Student: A binder must make up for the water it displaces. How can a minibinder do that on the DUF3219 family protein from Bacillaceae, where the site mixes polar strand backbone with aromatic side chains?

Target sequence: MGKTVALNELTIDADEVELSKAEVGGQSRYQLKLAFKVTHKDYHDVTVELYKNDFLVKVEGAEFHAEIQHYATSVTNLYEEGAVGDFSLTLIEKSN

Starting binder: NNPGKRYIFVLTLEPMTIKELEKSIKETKRAMKENGIPSEMIEEMMRLAERNLRKLRREAKDDGKKVRGLKPRLIIEELNQ

Backbone model:
Amino acid sequence: MGKTVALNELTIDADEVELSKAEVGGQSRYQLKLAFKVTHKDYHDVTVELYKNDFLVKVEGAEFHAEIQHYATSVTNLYEEGAVGDFSLTLIEKSN
Amino acid sequence: NNPGKRYIFVLTLEPMTIKELEKSIKETKRAMKENGIPSEMIEEMMRLAERNLRKLRREAKDDGKKVRGLKPRLIIEELNQ
């Protein structure tokens, strides 16, 4: 079983979750790496949410605002029945 | 979708000029088209990079200045070893 991560209203069951601290501009900020799979059914909702590029992240009791640092996805025919897209996402806590 | 090849779309936040981001967007779109990726999928996948470019153009009036751009790339991997 993976871990559950909330990005705004979207709940993701991630295969891999790594919450760490990274130094950005001389400040320690949360960095969240996650890998997950998205089916044809859910693809549109996930990509619409990612398109916002502004997230309230909730994971393992931590809560922070983040933006995309890195995003990778396999280019597949997600319109075919049974297709599964692989997503790799790195989020970095936004500065205030 | 070619057997024996896998295509990975990547966005990375990095410092660059607006001209460099524009070039990366054009080159990535061209690469996707040349590899047979449907126009609808290209449009959807590129929306975030293009939104980032529009935001940066509004905020920076000098296109020679380094900005935090979401740089798109298409990676081609061979599936057979």

Tutor: Initially, the binder's first strand hydrogen-bonds to the backbone of target Q69, Y71, T73 and V75, while its second helix lies against target Y43, T47 and Y51. All structures and binding changes here are computed, not measured. Each mutant is built on and compared with the best design so far, the reference.

Student: Binder L70, in the second strand, grazes target N53 and I68. Would swapping in L70N be an upgrade for binding?

Tutor: No, a predicted downgrade. Asparagine grazes the same residues, so the contacts don't explain the loss.

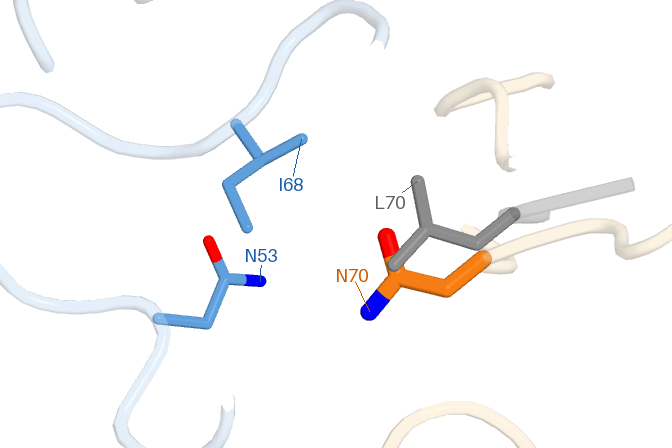
L70N beside target N53 and I68, with the old side chain gray, the new one orange and target residues blue. Dashes in these pictures mark polar contacts in a single prediction; the description keeps to bonds found in a majority of the models.

Student: In the second helix, E44 touches target Y43 and hydrogen-bonds to target T47. R47 and R51 rest on target Y51, with R51 also bonding to its backbone. Does E44F+R47K+R51K bind less or more avidly?

Tutor: More avidly, by prediction, so it becomes the reference. F44 lies against target Y43, H44 and T47. Both lysines stay on target Y51, and K51 bonds to the backbone there and at target K52. Covering the target helix with a nonpolar group may help, but no mutation is isolated.

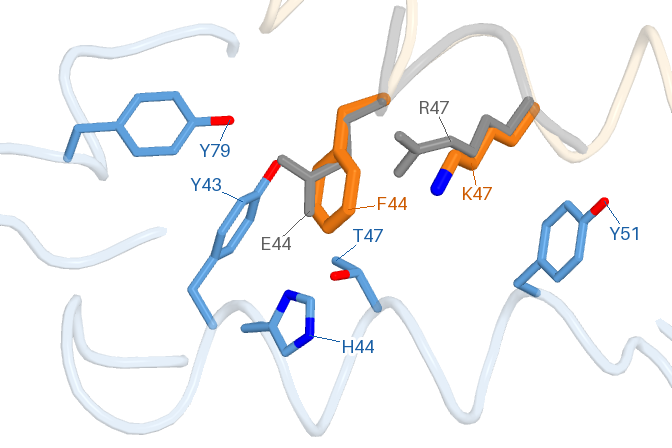
E44F and R47K with target Y43, H44, T47 and Y51.

Student: L48, in that same binder helix, sits against target Y51 and N53. Is L48N enhancing, neutral or detrimental for affinity?

Tutor: Strongly detrimental, as modelled. Asparagine keeps only target Y51, and binder F44 loses target T47. An amide probably pays too much to shed water here.

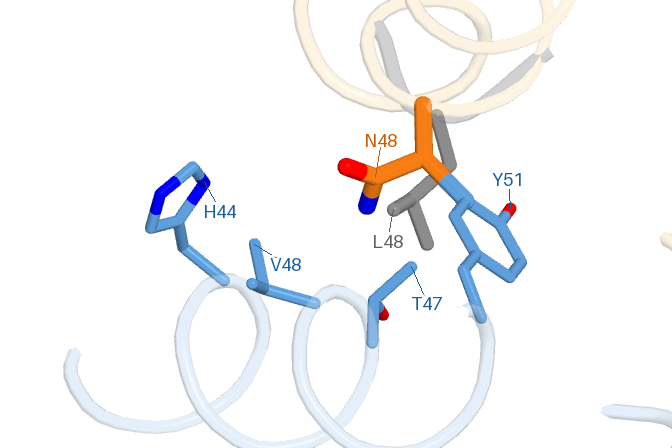
L48N near target T47, V48 and Y51, with the old binder laid onto the new pose.

Student: On the first strand, Y7 and L11 pair with and touch target V75 and Y71 respectively, and T12 hydrogen-bonds to target H70. Does Y7F+L11A+T12S strengthen or weaken the complex?

Tutor: It is predicted to weaken it. Those contacts all survive, so the cause is unclear, though alanine may bury less surface than leucine.

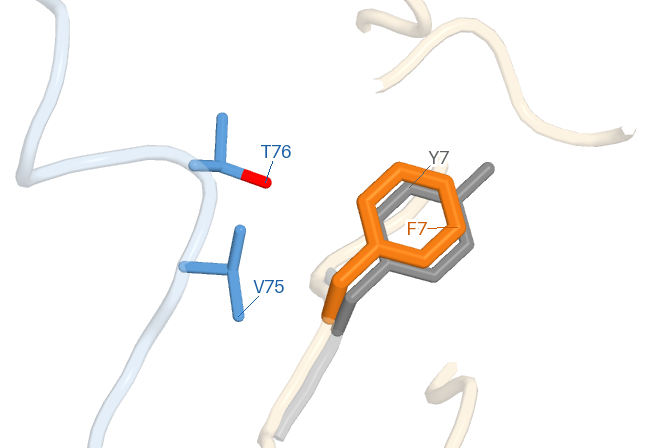
Y7F with target V75 and T76.

Student: How does T12K alone, replacing that partner of target H70, affect recognition?

Tutor: Predicted recognition suffers. Lysine rests against the histidine without the hydrogen bond, which the added packing by binder F9 and V10 apparently cannot offset.

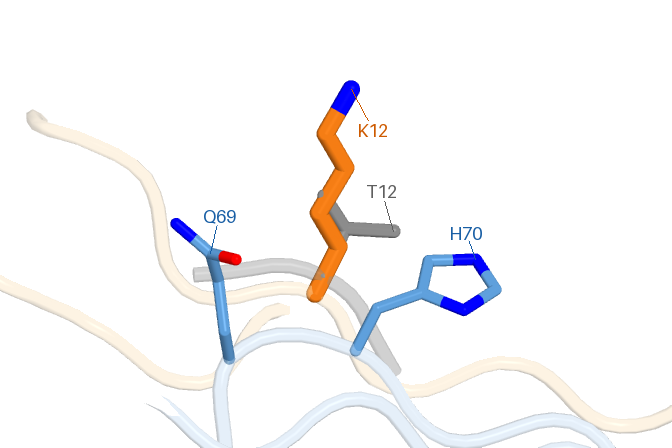
T12K with target Q69 and H70.

Student: R54, in the second helix, hydrogen-bonds to target Y51, and L74, in the second strand, brushes target V75. Does R54I+L74T give better affinity?

Tutor: No, about equal computed affinity, so the reference stays. Neither new residue holds a target contact. The old contacts may matter little, or binder P38 reaching target Y79 may compensate.

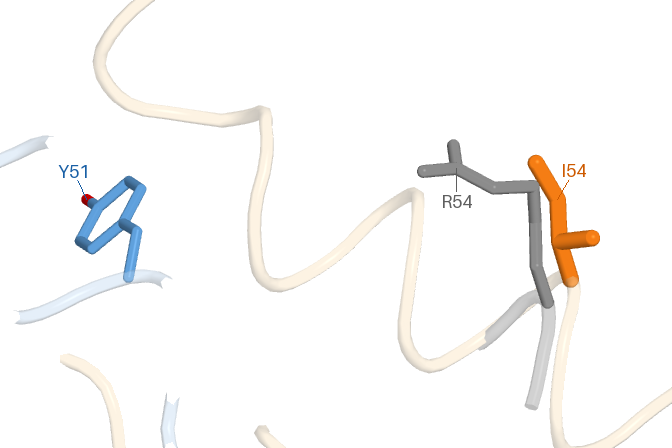
R54I with target Y51.

Student: Loop residue D63 has no lasting target contact. Would D63E be an upgrade?

Tutor: Yes, a predicted upgrade, and the new reference. Glutamate makes no lasting contact either, so the interface offers no explanation.

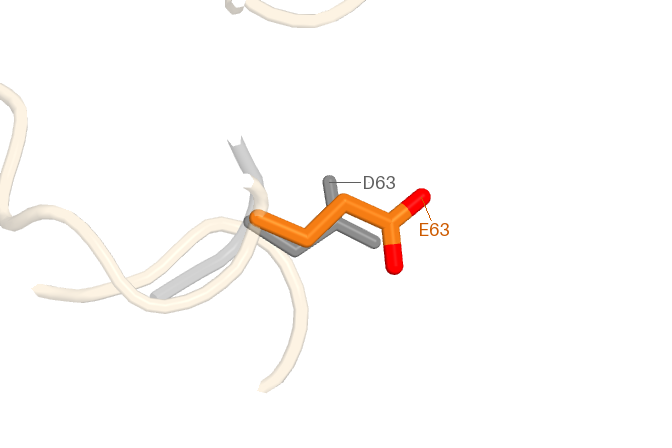
D63E, with no target residue close enough to draw.

Student: F9 touches target Y71 and pairs with target T73. Its neighbour V10 skims target H70 through A72, and L70 grazes target N53 and I68. Does F9R+V10A+L70Q bind less or more avidly?

Tutor: Far less avidly, the prediction says. No reliable bound arrangement emerges, so new contacts cannot be read. Losing nonpolar bulk could harm either the interface or the binder's fold.

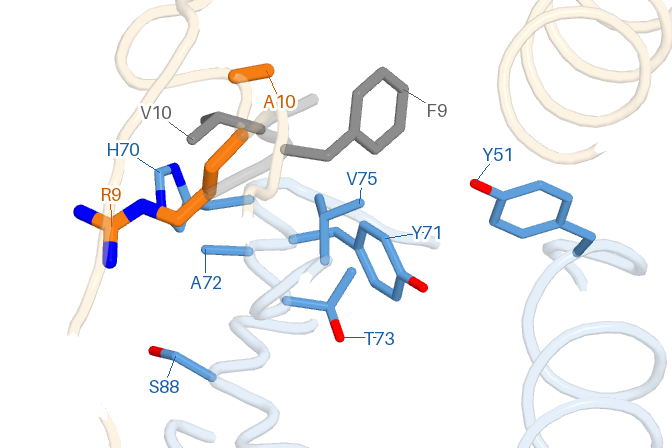
F9R and V10A near target H70, Y71 and T73, with the mutant laid onto the earlier design's pose.

Student: Besides F9 on target Y71, there is L11 on target Y51 and Y71, and K51, now just brushing target Y51 and K52. How would you classify F9A+L11F+K51M?

Tutor: Strongly detrimental to predicted affinity. Backbone pairing persists and M51 meets target Y51, but A9 loses target Y71 and F11 loses target Y51. This suggests that pairing needs well-fitted side chains too.

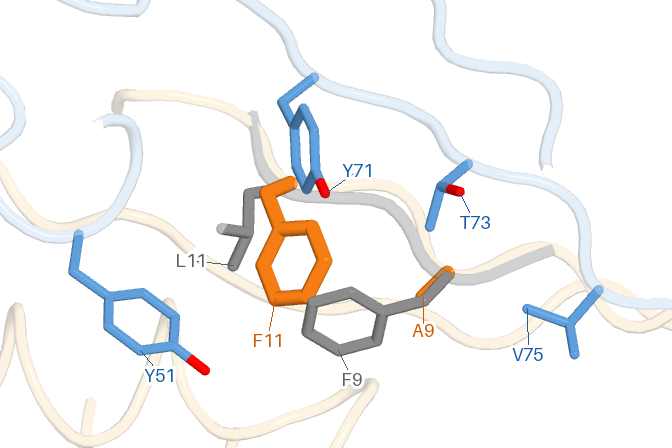
L11F and F9A with target Y51, Y71 and T73.

Student: First-strand R6 forms a salt bridge with target D86, loop residue I37 touches target V75, and L70 skims target N53 and I68. Does R6H+I37W+L70W strengthen or weaken the complex?

Tutor: It greatly weakens the modelled complex. W37 reaches target L78, and W70 lies on target N53, I68 and Q69. However, the salt bridge goes, as does binder T12's bond to target H70. The bulky rings may disturb the strand's seating.

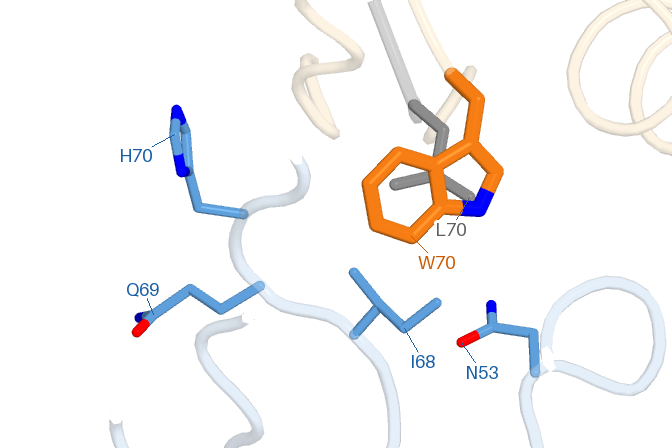
L70W with target N53, I68 and Q69.

Student: In the second helix, M41 touches target Y79 and K47 touches target Y51. What does M41E+K47R do to recognition?

Tutor: Predicted recognition looks essentially the same, and the reference stays. R47 keeps its tyrosine, while E41 hydrogen-bonds to target H44 and Y79. Those bonds may only repay the cost of dehydrating a carboxylate.

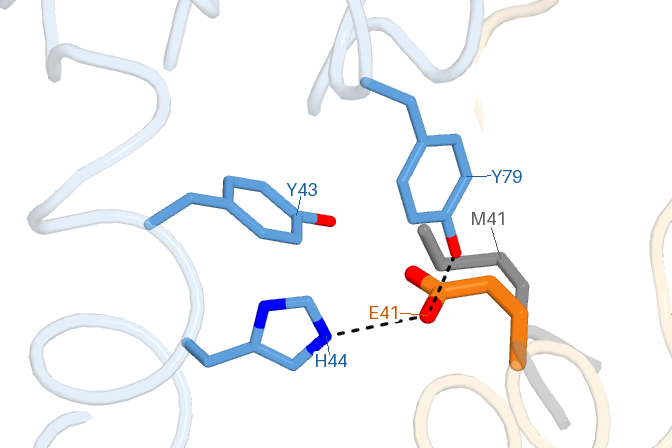
M41E with target Y43, H44 and Y79.

Student: First-strand L13 pairs with and touches target Q69, while F44 now covers target H44, T47 and V48. Does L13S+F44I give better affinity?

Tutor: No, poorer computed affinity. Serine keeps both interactions, but I44 only grazes target T47. Isoleucine, branched near the backbone, may reach this surface poorly, though serine could share the blame.

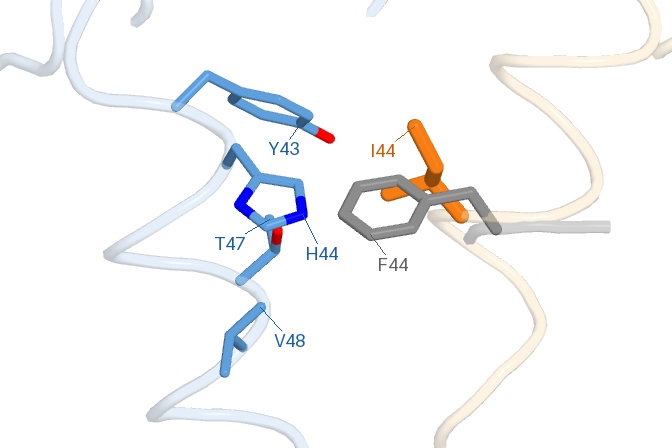
F44I with target H44, T47 and V48.

Student: A31 in the first helix, P38 in a loop and E40 in the second helix have no steady target partners. Would A31L+P38Y+E40I be an upgrade?

Tutor: No, more of a wash in the prediction, and it isn't kept. Of the three, only I40 engages, at target Y43. Binder M41 gains packing, but R6 loses its salt bridge, so gains and losses may cancel.

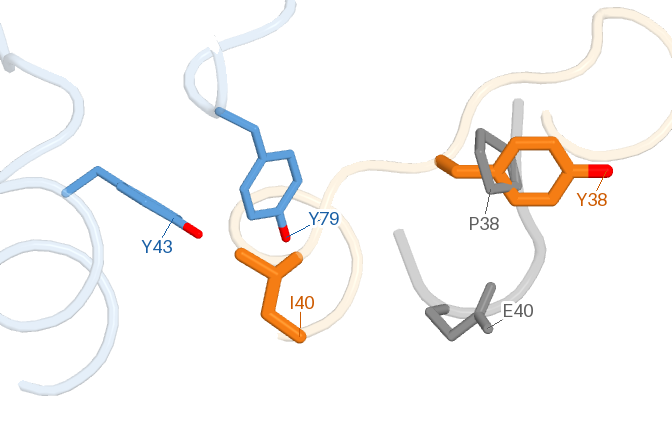
E40I and P38Y near target Y43 and Y79, with the old binder laid onto the new pose.

Student: With E40 unengaged and M41 on target Y79, does E40D+M41E bind less or more avidly?

Tutor: About equally avidly, as computed, so the reference stands. D40 remains unengaged and E41 merely brushes target Y43. Methionine's packing there seems dispensable.

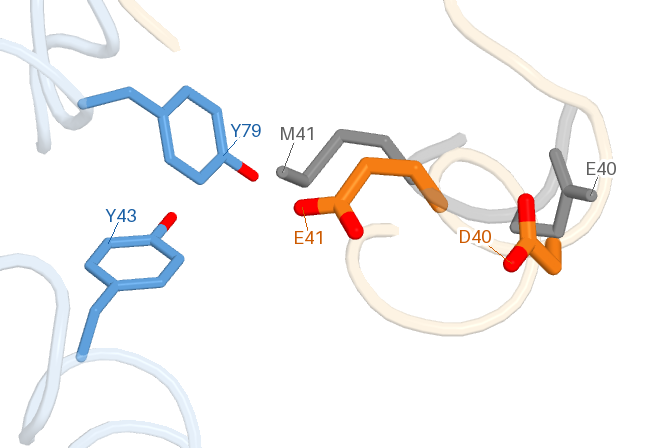
M41E and E40D with target Y43 and Y79.

Student: First-strand I8 skims target A72 through V75, L13 pairs with target Q69, and L48 touches target Y51 and N53. How would you classify I8V+L13V+L48G?

Tutor: Strongly detrimental to expected affinity. V8 still skims the same stretch, V13 trades its pairing for contact with target I68, and G48 scarcely reaches target Y51. As with L48N, losing leucine's packing probably hurts, and glycine can also destabilise a helix.

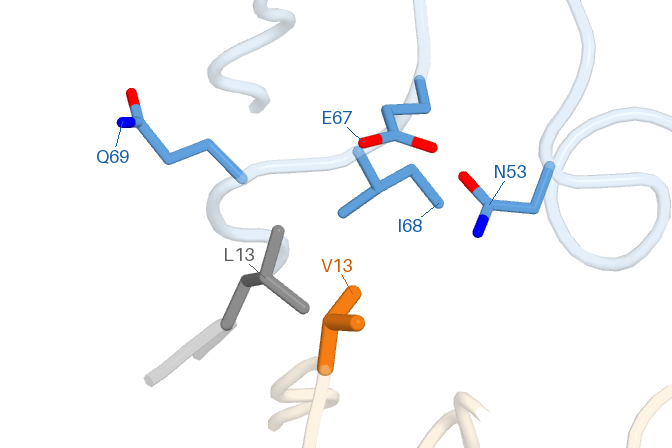
L13V with target I68 and Q69.

Student: K47 rests on target Y51, and L74 brushes target V75. Does K47V+L74M strengthen or weaken the complex?

Tutor: It is predicted to weaken it greatly. V47 still touches the tyrosine and M74 has no steady partner, while binder L11 loses target Y51 and R6 loses its salt bridge. Valine suits helices poorly and might shift the fit.

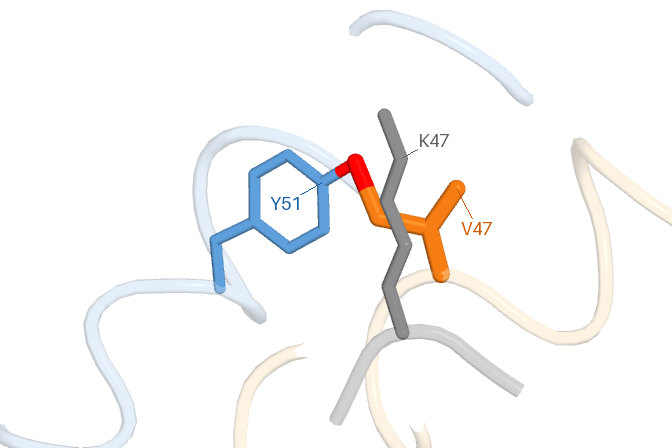
K47V with target Y51.

Student: F44 covers target H44, T47 and V48. Its neighbour M45 touches target V75 and bonds through its backbone to target Y51. How does F44L+M45W affect recognition?

Tutor: Predicted recognition improves, making this mutant the reference. L44 lies on target Y43, H44 and T47. W45 keeps the backbone bond, touches target T73 and hydrogen-bonds to target Y43. Bridging the target's helix and strand may outweigh losing binder Y7's pairing and R6's salt bridge, although neither mutation is tested alone.

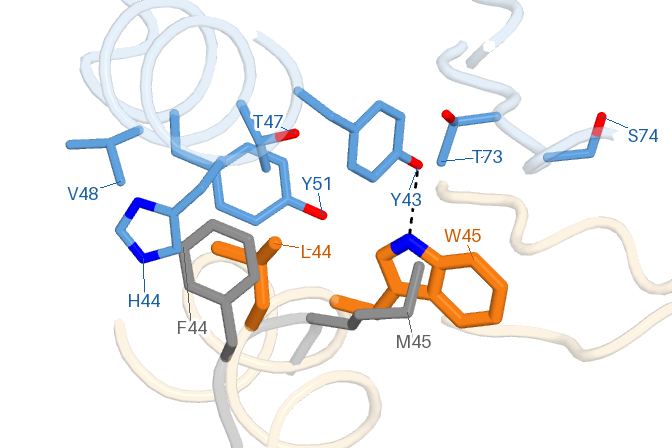
F44L and M45W with target Y43, H44, T47, Y51 and T73.

Student: L13 still pairs with target Q69, and L44 touches target Y43, H44 and T47. Does L13S+L44I give better affinity than this reference?

Tutor: No, far poorer predicted affinity. Serine again keeps its contacts, while I44 retains only target T47. Shape at binder position 44 probably matters, but isoleucine is never tried apart from L13S.

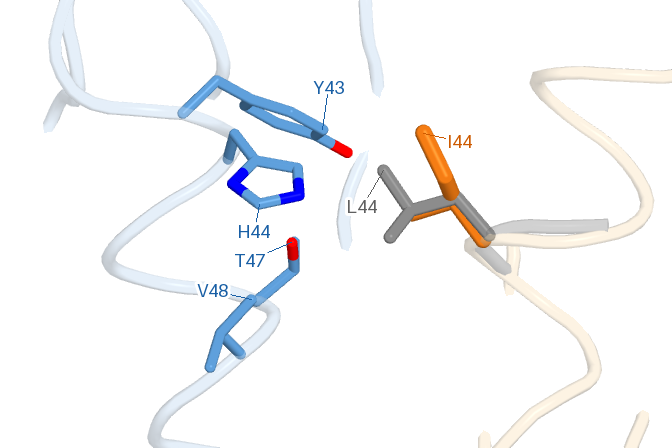
L44I with target Y43, H44 and T47.

Student: Which design is best overall?

Tutor: The one carrying E44L+M45W+R47K+R51K+D63E relative to the start. Its predicted binding is far better, and its interface is modelled with confidence.

Final binder: NNPGKRYIFVLTLEPMTIKELEKSIKETKRAMKENGIPSEMIELWMKLAEKNLRKLRREAKDEGKKVRGLKPRLIIEELNQ

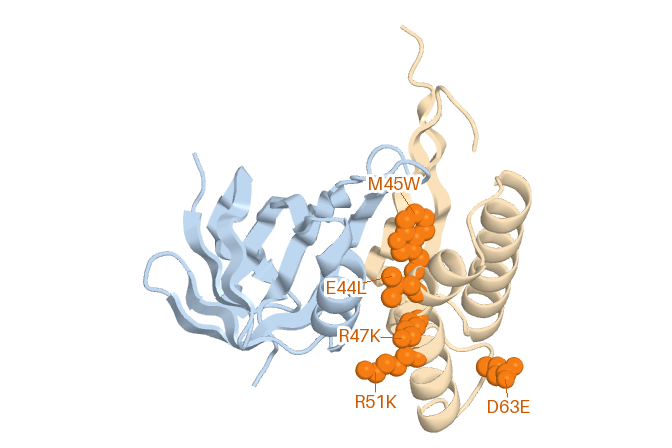
The final complex, with the target pale blue, the binder pale orange and side chains that differ from the start as orange spheres.

Student: So what does this target want from a binder?

Tutor: The predictions favor a strand whose F9, L11 and L13 pair with target T73, Y71 and Q69 while supplying nonpolar bulk, with threonine preferred to lysine at 12. On the binder's helix, they favor L48 and a long lysine or arginine at 47 against target Y51, plus leucine or phenylalanine at 44, the best combination being L44 with W45. Glutamate at 63 is favored for no evident reason, while positions 40 and 41 appear tolerant.

They disfavor asparagine at binder positions 48 and 70. From combined mutations only, they also caution against shrinking the strand's nonpolar side chains, placing isoleucine at 44, valine at 47 or glycine at 48, and adding tryptophans at 37 and 70.